Replacements in a nanobody against a Clostridium helix-turn-helix protein

The target is a helix-turn-helix protein from Clostridium: MLQSQIRKLRMEAGLQPEEAMEKLKISYSFLNKIELGDRRPGRDLIKRMSKVYGCSVDIIYNAIDEGVCQKC

The starting binder is a nanobody (VHH), numbered sequentially along its chain: EVQLVESGGGLVQPGGSLRLSCTASGMISGIHRMGWYRQAPGNQRELAATINSNDYINYADSVKGRFTISRDKNTVYLQMNSLKPEDTAVYYCHLSILRAVLNFESYWGQGTQVTVSS

Every structure and every effect on binding described here is computed rather than measured.

1. We begin in the binder's CDR2 loop with N52L. The asparagine hydrogen-bonds to the backbone of target K51 and V52 and rests against G54. The replacement is predicted to weaken binding, so the starting design remains our baseline, the best design so far. Leucine lies against target Y53 and G54, but its side chain cannot hydrogen-bond. Binder R33 and S53 also lose bonds to the target backbone, and new bonds from binder N54 and S96 apparently do not compensate.

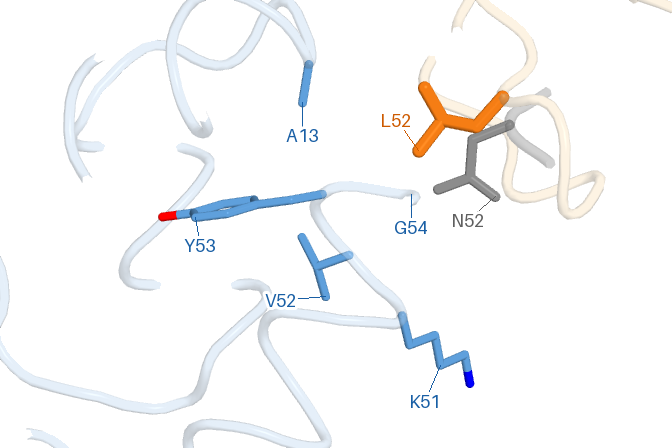
N52L is shown with the old side chain in gray, the new one in orange, and target A13, K51, V52, Y53 and G54 in blue. Only one of the repeated predictions is pictured each time, with dashes for its possible hydrogen bonds; only those that persist from model to model count as bonds in the text.

2. Further along CDR2, Y56T puts threonine in place of a tyrosine that leans on target K23, K51 and V52. This variant is far less likely to bind, by the model, and cannot be placed reliably on the target. A short, branched side chain probably cannot cover the surface that the valine and the lysines' hydrocarbon stems offer to a ring.

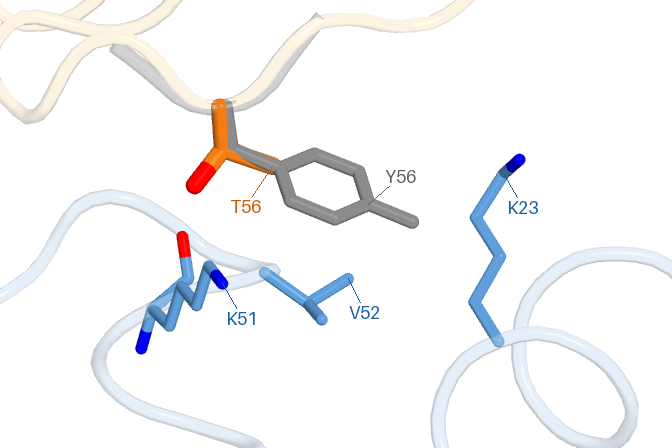
Y56T is overlaid on the baseline pose beside target K23, K51 and V52.

3. N52Q keeps the amide that bonds to the backbone of target K51 and V52, but lengthens the side chain by one carbon. We expect it to hurt badly. No dependable complex emerges, plausibly because backbone partners cannot move to accommodate a longer reach. Together with the leucine result, this suggests that both size and polarity matter at binder position 52.

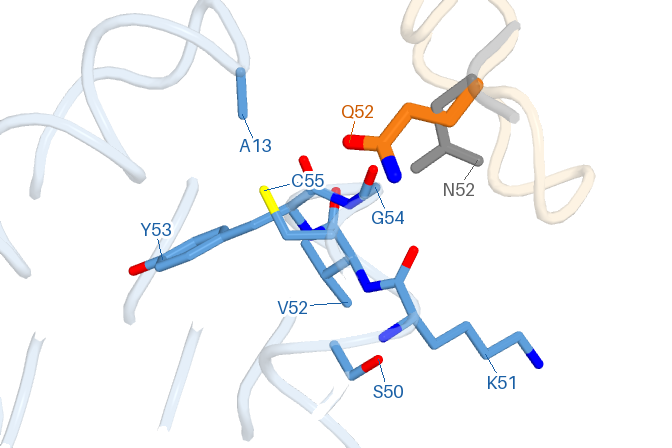
N52Q is laid onto the baseline pose near target A13 and the stretch from S50 to C55.

4. In CDR1, H32N changes a histidine that touches target E12 and G54 and hydrogen-bonds to the backbone of Y53. Binding is predicted to weaken sharply, and the binder's position becomes uncertain. Asparagine can form hydrogen bonds too, but it may lack the reach and flat surface needed to bridge these parts of the target.

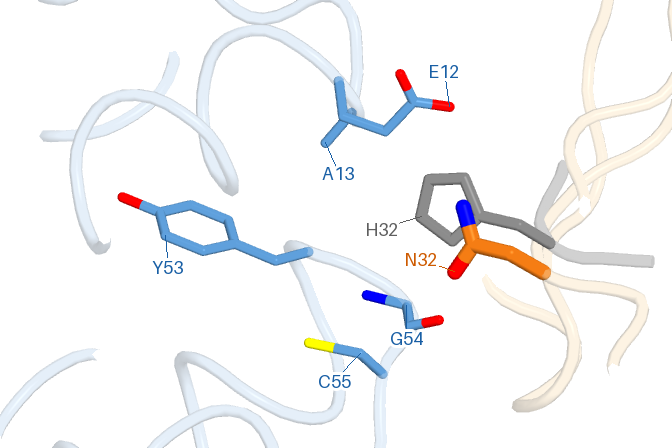
H32N appears with target E12, A13, Y53, G54 and C55.

5. Y56F removes only the hydroxyl from the ring lying against target K23, K51 and V52. By the model, this design is more likely to bind, and it becomes the baseline. Phenylalanine keeps target K23 and V52, while binder N54 now touches target K51. The hydroxyl seems dispensable, and losing it may make the ring easier to bury. The gain comes even though K64, in the binder's framework, now sits near the like charge of target K23.

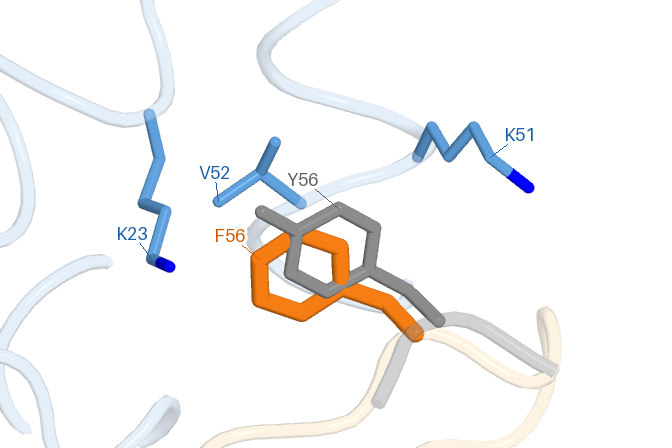
Y56F is shown beside target K23, K51 and V52.

6. Turning to CDR3, V101I adds a carbon to a valine that, in this baseline, touches I59 and N62 on a target helix. Predicted binding is essentially unchanged, and we keep valine. Isoleucine meets the same residues, so the small addition apparently finds nothing new to hold.

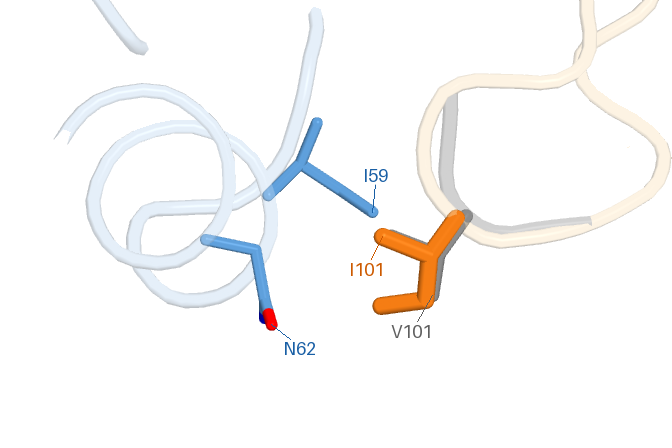
V101I is drawn with target I59 and N62.

7. Next door is L102Y. The leucine nestles against target Q5, L9 and A63, and its backbone hydrogen-bonds to target K8. This replacement is expected to hurt a great deal. With no trustworthy arrangement to inspect, we can only infer that the larger, polar-tipped ring fits poorly where these target helices meet.

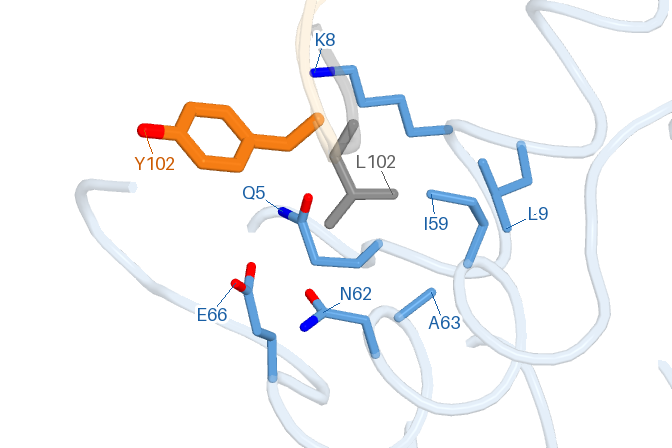
L102Y is overlaid on the baseline pose among target residues including Q5, K8, L9 and A63.

8. F56L exchanges the ring touching target K23 and V52 for a branched aliphatic side chain. The model makes this variant much less likely to bind and gives it no settled position. Leucine is hydrophobic as well, so greasiness alone appears insufficient; the ring's flat face may be what suits this patch.

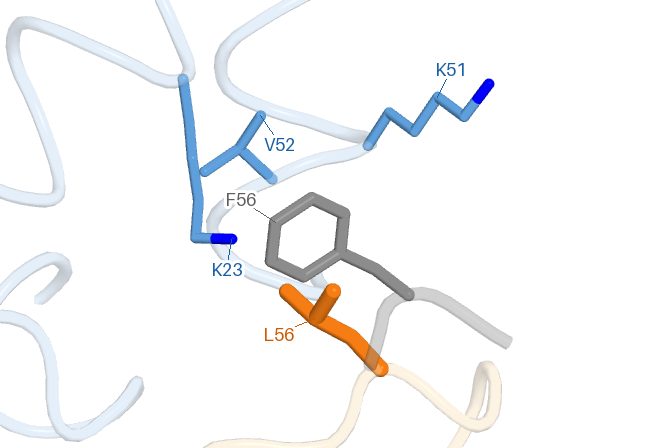
F56L appears next to target K23, K51 and V52.

9. With F56W, the same phenylalanine, on target K23 and V52, becomes a larger aromatic residue. That is predicted to weaken binding greatly, and the new contacts cannot be assigned with confidence. The double ring may be too bulky to sit here without displacing the rest of CDR2. A single six-membered ring seems the better match.

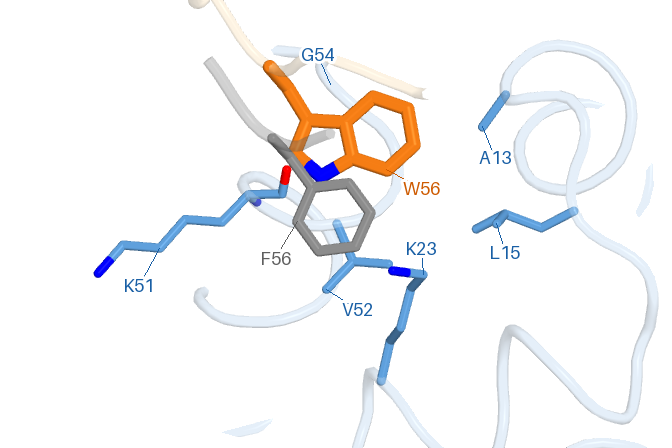
F56W is shown with target A13, L15, K23, K51, V52 and G54.

10. N54M alters another CDR2 residue. This asparagine bonds to the backbone of target S50, touches target K51 and also bonds to K51 through its own backbone. The replacement is expected to help, and it joins Y56F in the baseline. Methionine gives up the S50 bond, keeps the K51 interactions and extends over target G54 and C55, while binder F56 now reaches target K51. Broader packing plausibly makes up for the lost bond.

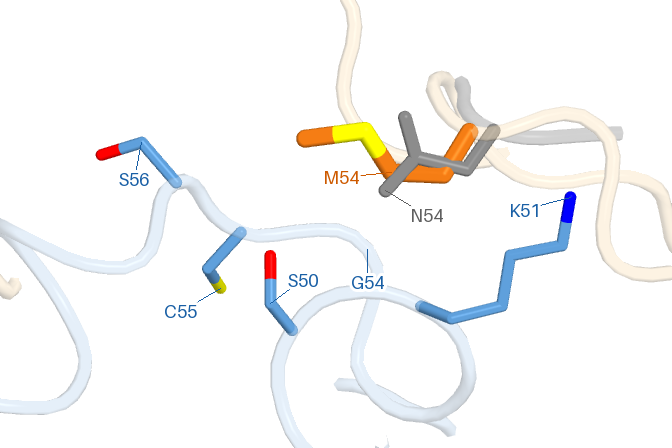
N54M is drawn against target S50, K51, G54, C55 and S56.

11. F56L comes up again, now with binder M54 in place and the ring touching target K23, K51 and V52. Once more the variant is far less likely to bind, by the model, and no convincing complex forms. The nearby methionine does not appear to relieve the need for a ring.

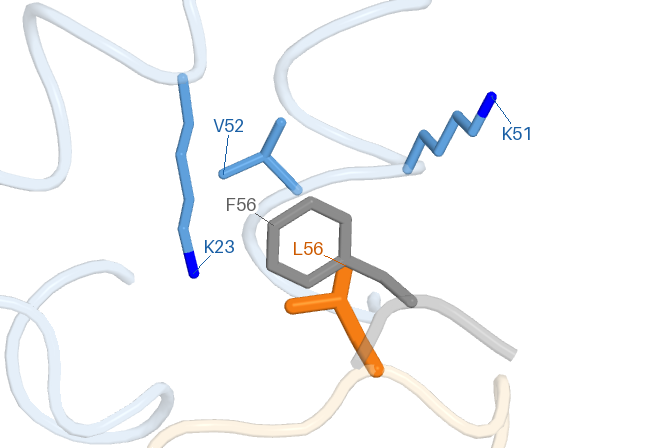
F56L is seen alongside target K23, K51 and V52.

12. S96G removes the side chain of a CDR3 serine that only grazes target E12. The prediction is for much weaker binding, with no well-defined placement. So faint a contact does not explain so large an effect. One possibility is that glycine loosens the base of CDR3, making the loop's shape harder to hold.

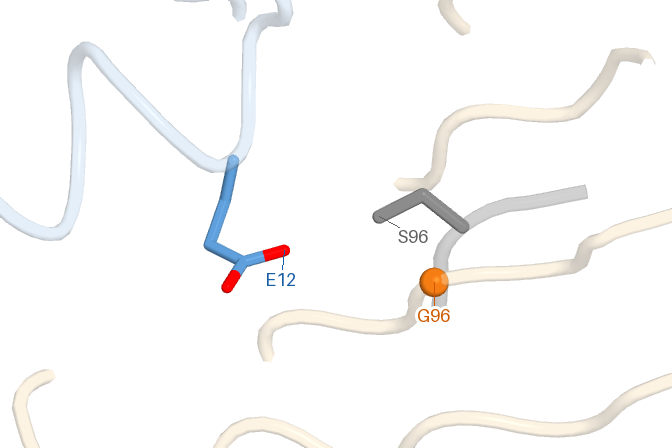
S96G is shown with target E12.

13. V101Y puts a large aromatic residue into CDR3, where the valine has no consistent target contact in the current baseline. It is predicted to strengthen binding, and we carry it forward. Tyrosine lies against target Q5, I59 and N62, and hydrogen-bonds to Q5 and to the backbone of N62 and A63. Binder L102 trades its backbone bond to target K8 for packing against it. Reach and a polar tip probably let tyrosine span two helices, where isoleucine touches only one.

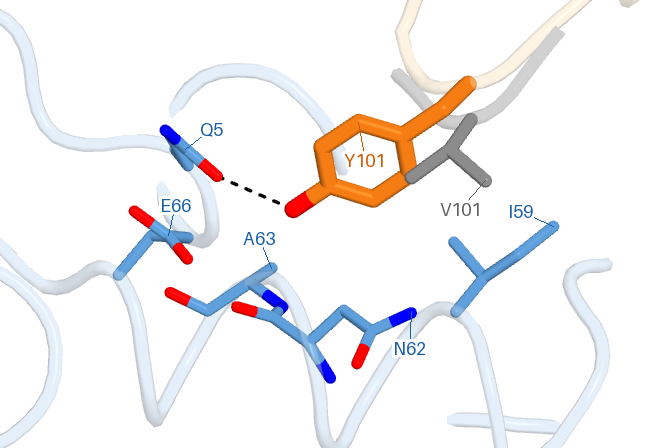
V101Y appears among target Q5, I59, N62, A63 and E66.

14. Back in CDR1, H32D puts an acid in place of the histidine that touches target E12 and G54 and bonds to the Y53 backbone. This is expected to hurt severely, and the model settles on no clear complex. Repulsion from target E12 may contribute. However, neutral asparagine also fares badly, so loss of the histidine's shape and reach is the simpler shared explanation.

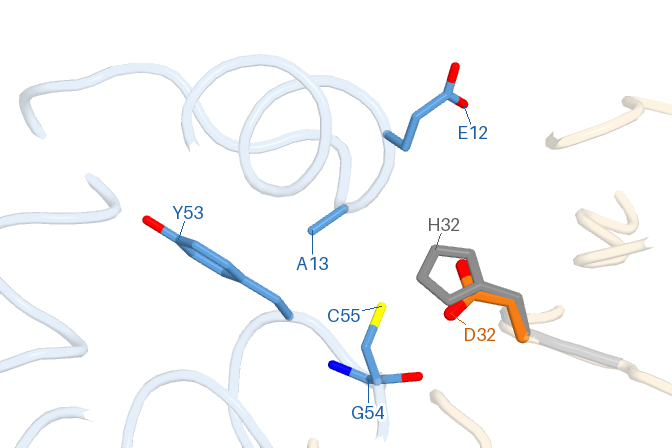
H32D is laid onto the baseline pose near target E12, A13, Y53, G54 and C55.

15. M54N restores the original asparagine where methionine covers target K51, G54 and C55. The design is about as likely to bind as the baseline, by the model, so methionine stays. Asparagine regains the bond to the target S50 backbone and keeps the K51 interactions, but loses the G54 and C55 packing. With binder Y101 present, these options seem roughly equivalent, so methionine's earlier advantage may depend on the rest of the design.

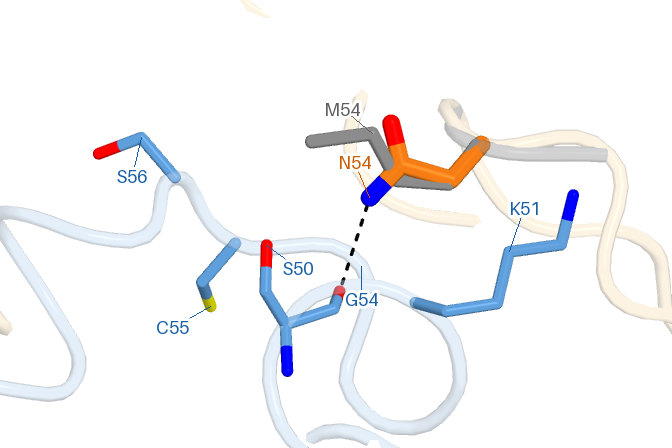
M54N is drawn beside target S50, K51, G54, C55 and S56.

16. F56E places a negative charge where the ring meets target K23, K51 and V52. The replacement is predicted to weaken binding drastically, leaving no reliable pose. Salt bridges to the lysines are conceivable, but the replacements at this position collectively suggest that the lysines serve mainly as a packing surface for a ring.

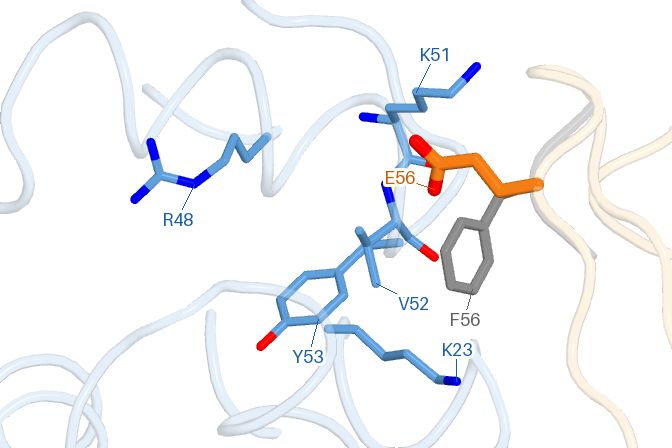
F56E is overlaid on the baseline pose with target K23, R48, K51, V52 and Y53.

17. L102N swaps the CDR3 leucine resting on target Q5, K8 and L9 for a polar residue of similar size. It is expected to hurt, and leucine stays. Asparagine hydrogen-bonds to target Q5 and K8 and recovers the backbone bond to K8, but no longer packs against Q5 or L9. Binder Y101 also loses its hold on target Q5, and binder M54 leaves target C55. The added hydrogen bonds apparently cannot repay these losses.

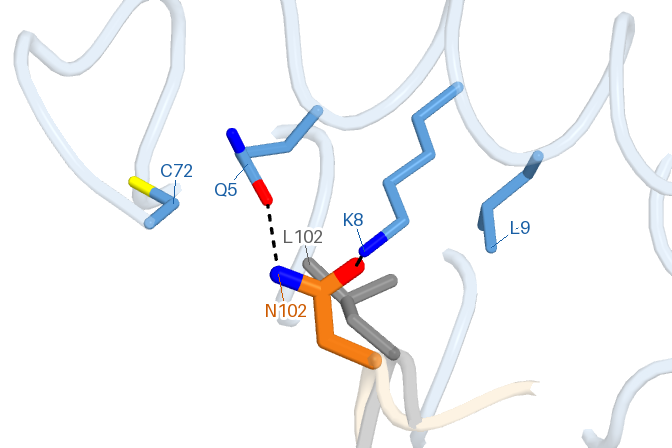
L102N is shown with target Q5, K8, L9 and C72.

The best design overall carries N54M, Y56F and V101Y: EVQLVESGGGLVQPGGSLRLSCTASGMISGIHRMGWYRQAPGNQRELAATINSMDFINYADSVKGRFTISRDKNTVYLQMNSLKPEDTAVYYCHLSILRAYLNFESYWGQGTQVTVSS

By the model, it is far more likely to bind than the starting nanobody, and its interface is predicted with confidence.

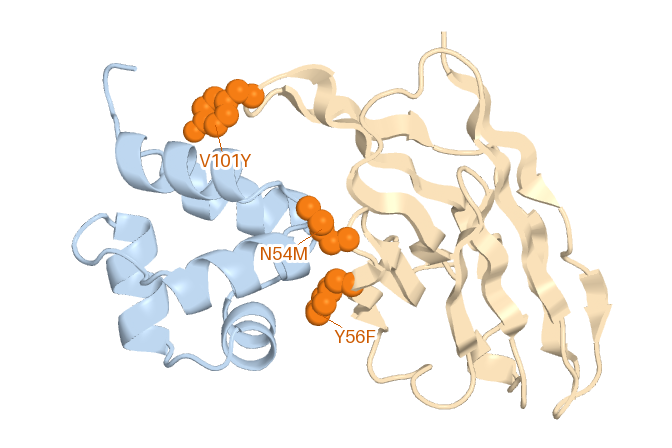
The whole final complex is shown with the target in pale blue, the binder in pale orange, and the side chains that differ from the start as orange spheres.

So what does this target want from a binder? Along target K51 to G54, where a helix ends in a loop, the predictions favor closely fitted hydrogen bonds to the backbone. These come from binder H32, N52 and S53. Histidine is preferred to asparagine or aspartate at 32, and asparagine to leucine or glutamine at 52. Binder R33 bonds to the backbone of target E12 and A13, although neither it nor S53 is tested by replacement.

Over target K23, K51 and V52, the predictions favor phenylalanine at binder position 56, with tyrosine second; threonine, leucine, tryptophan and glutamate are all expected to hurt greatly. Binder position 54 is more forgiving, accepting methionine or asparagine about equally in the final design.

On the target's helices, the predictions favor tyrosine at binder position 101, linking target Q5 with I59, N62 and A63, and leucine at 102, covering target Q5, K8 and L9. Binder F104, also untested, adds packing against target L9 and E12. Within CDR3, the model argues against glycine at 96, against a bulky tyrosine at 102, and against trading that leucine's hydrophobic fit for extra hydrogen bonds.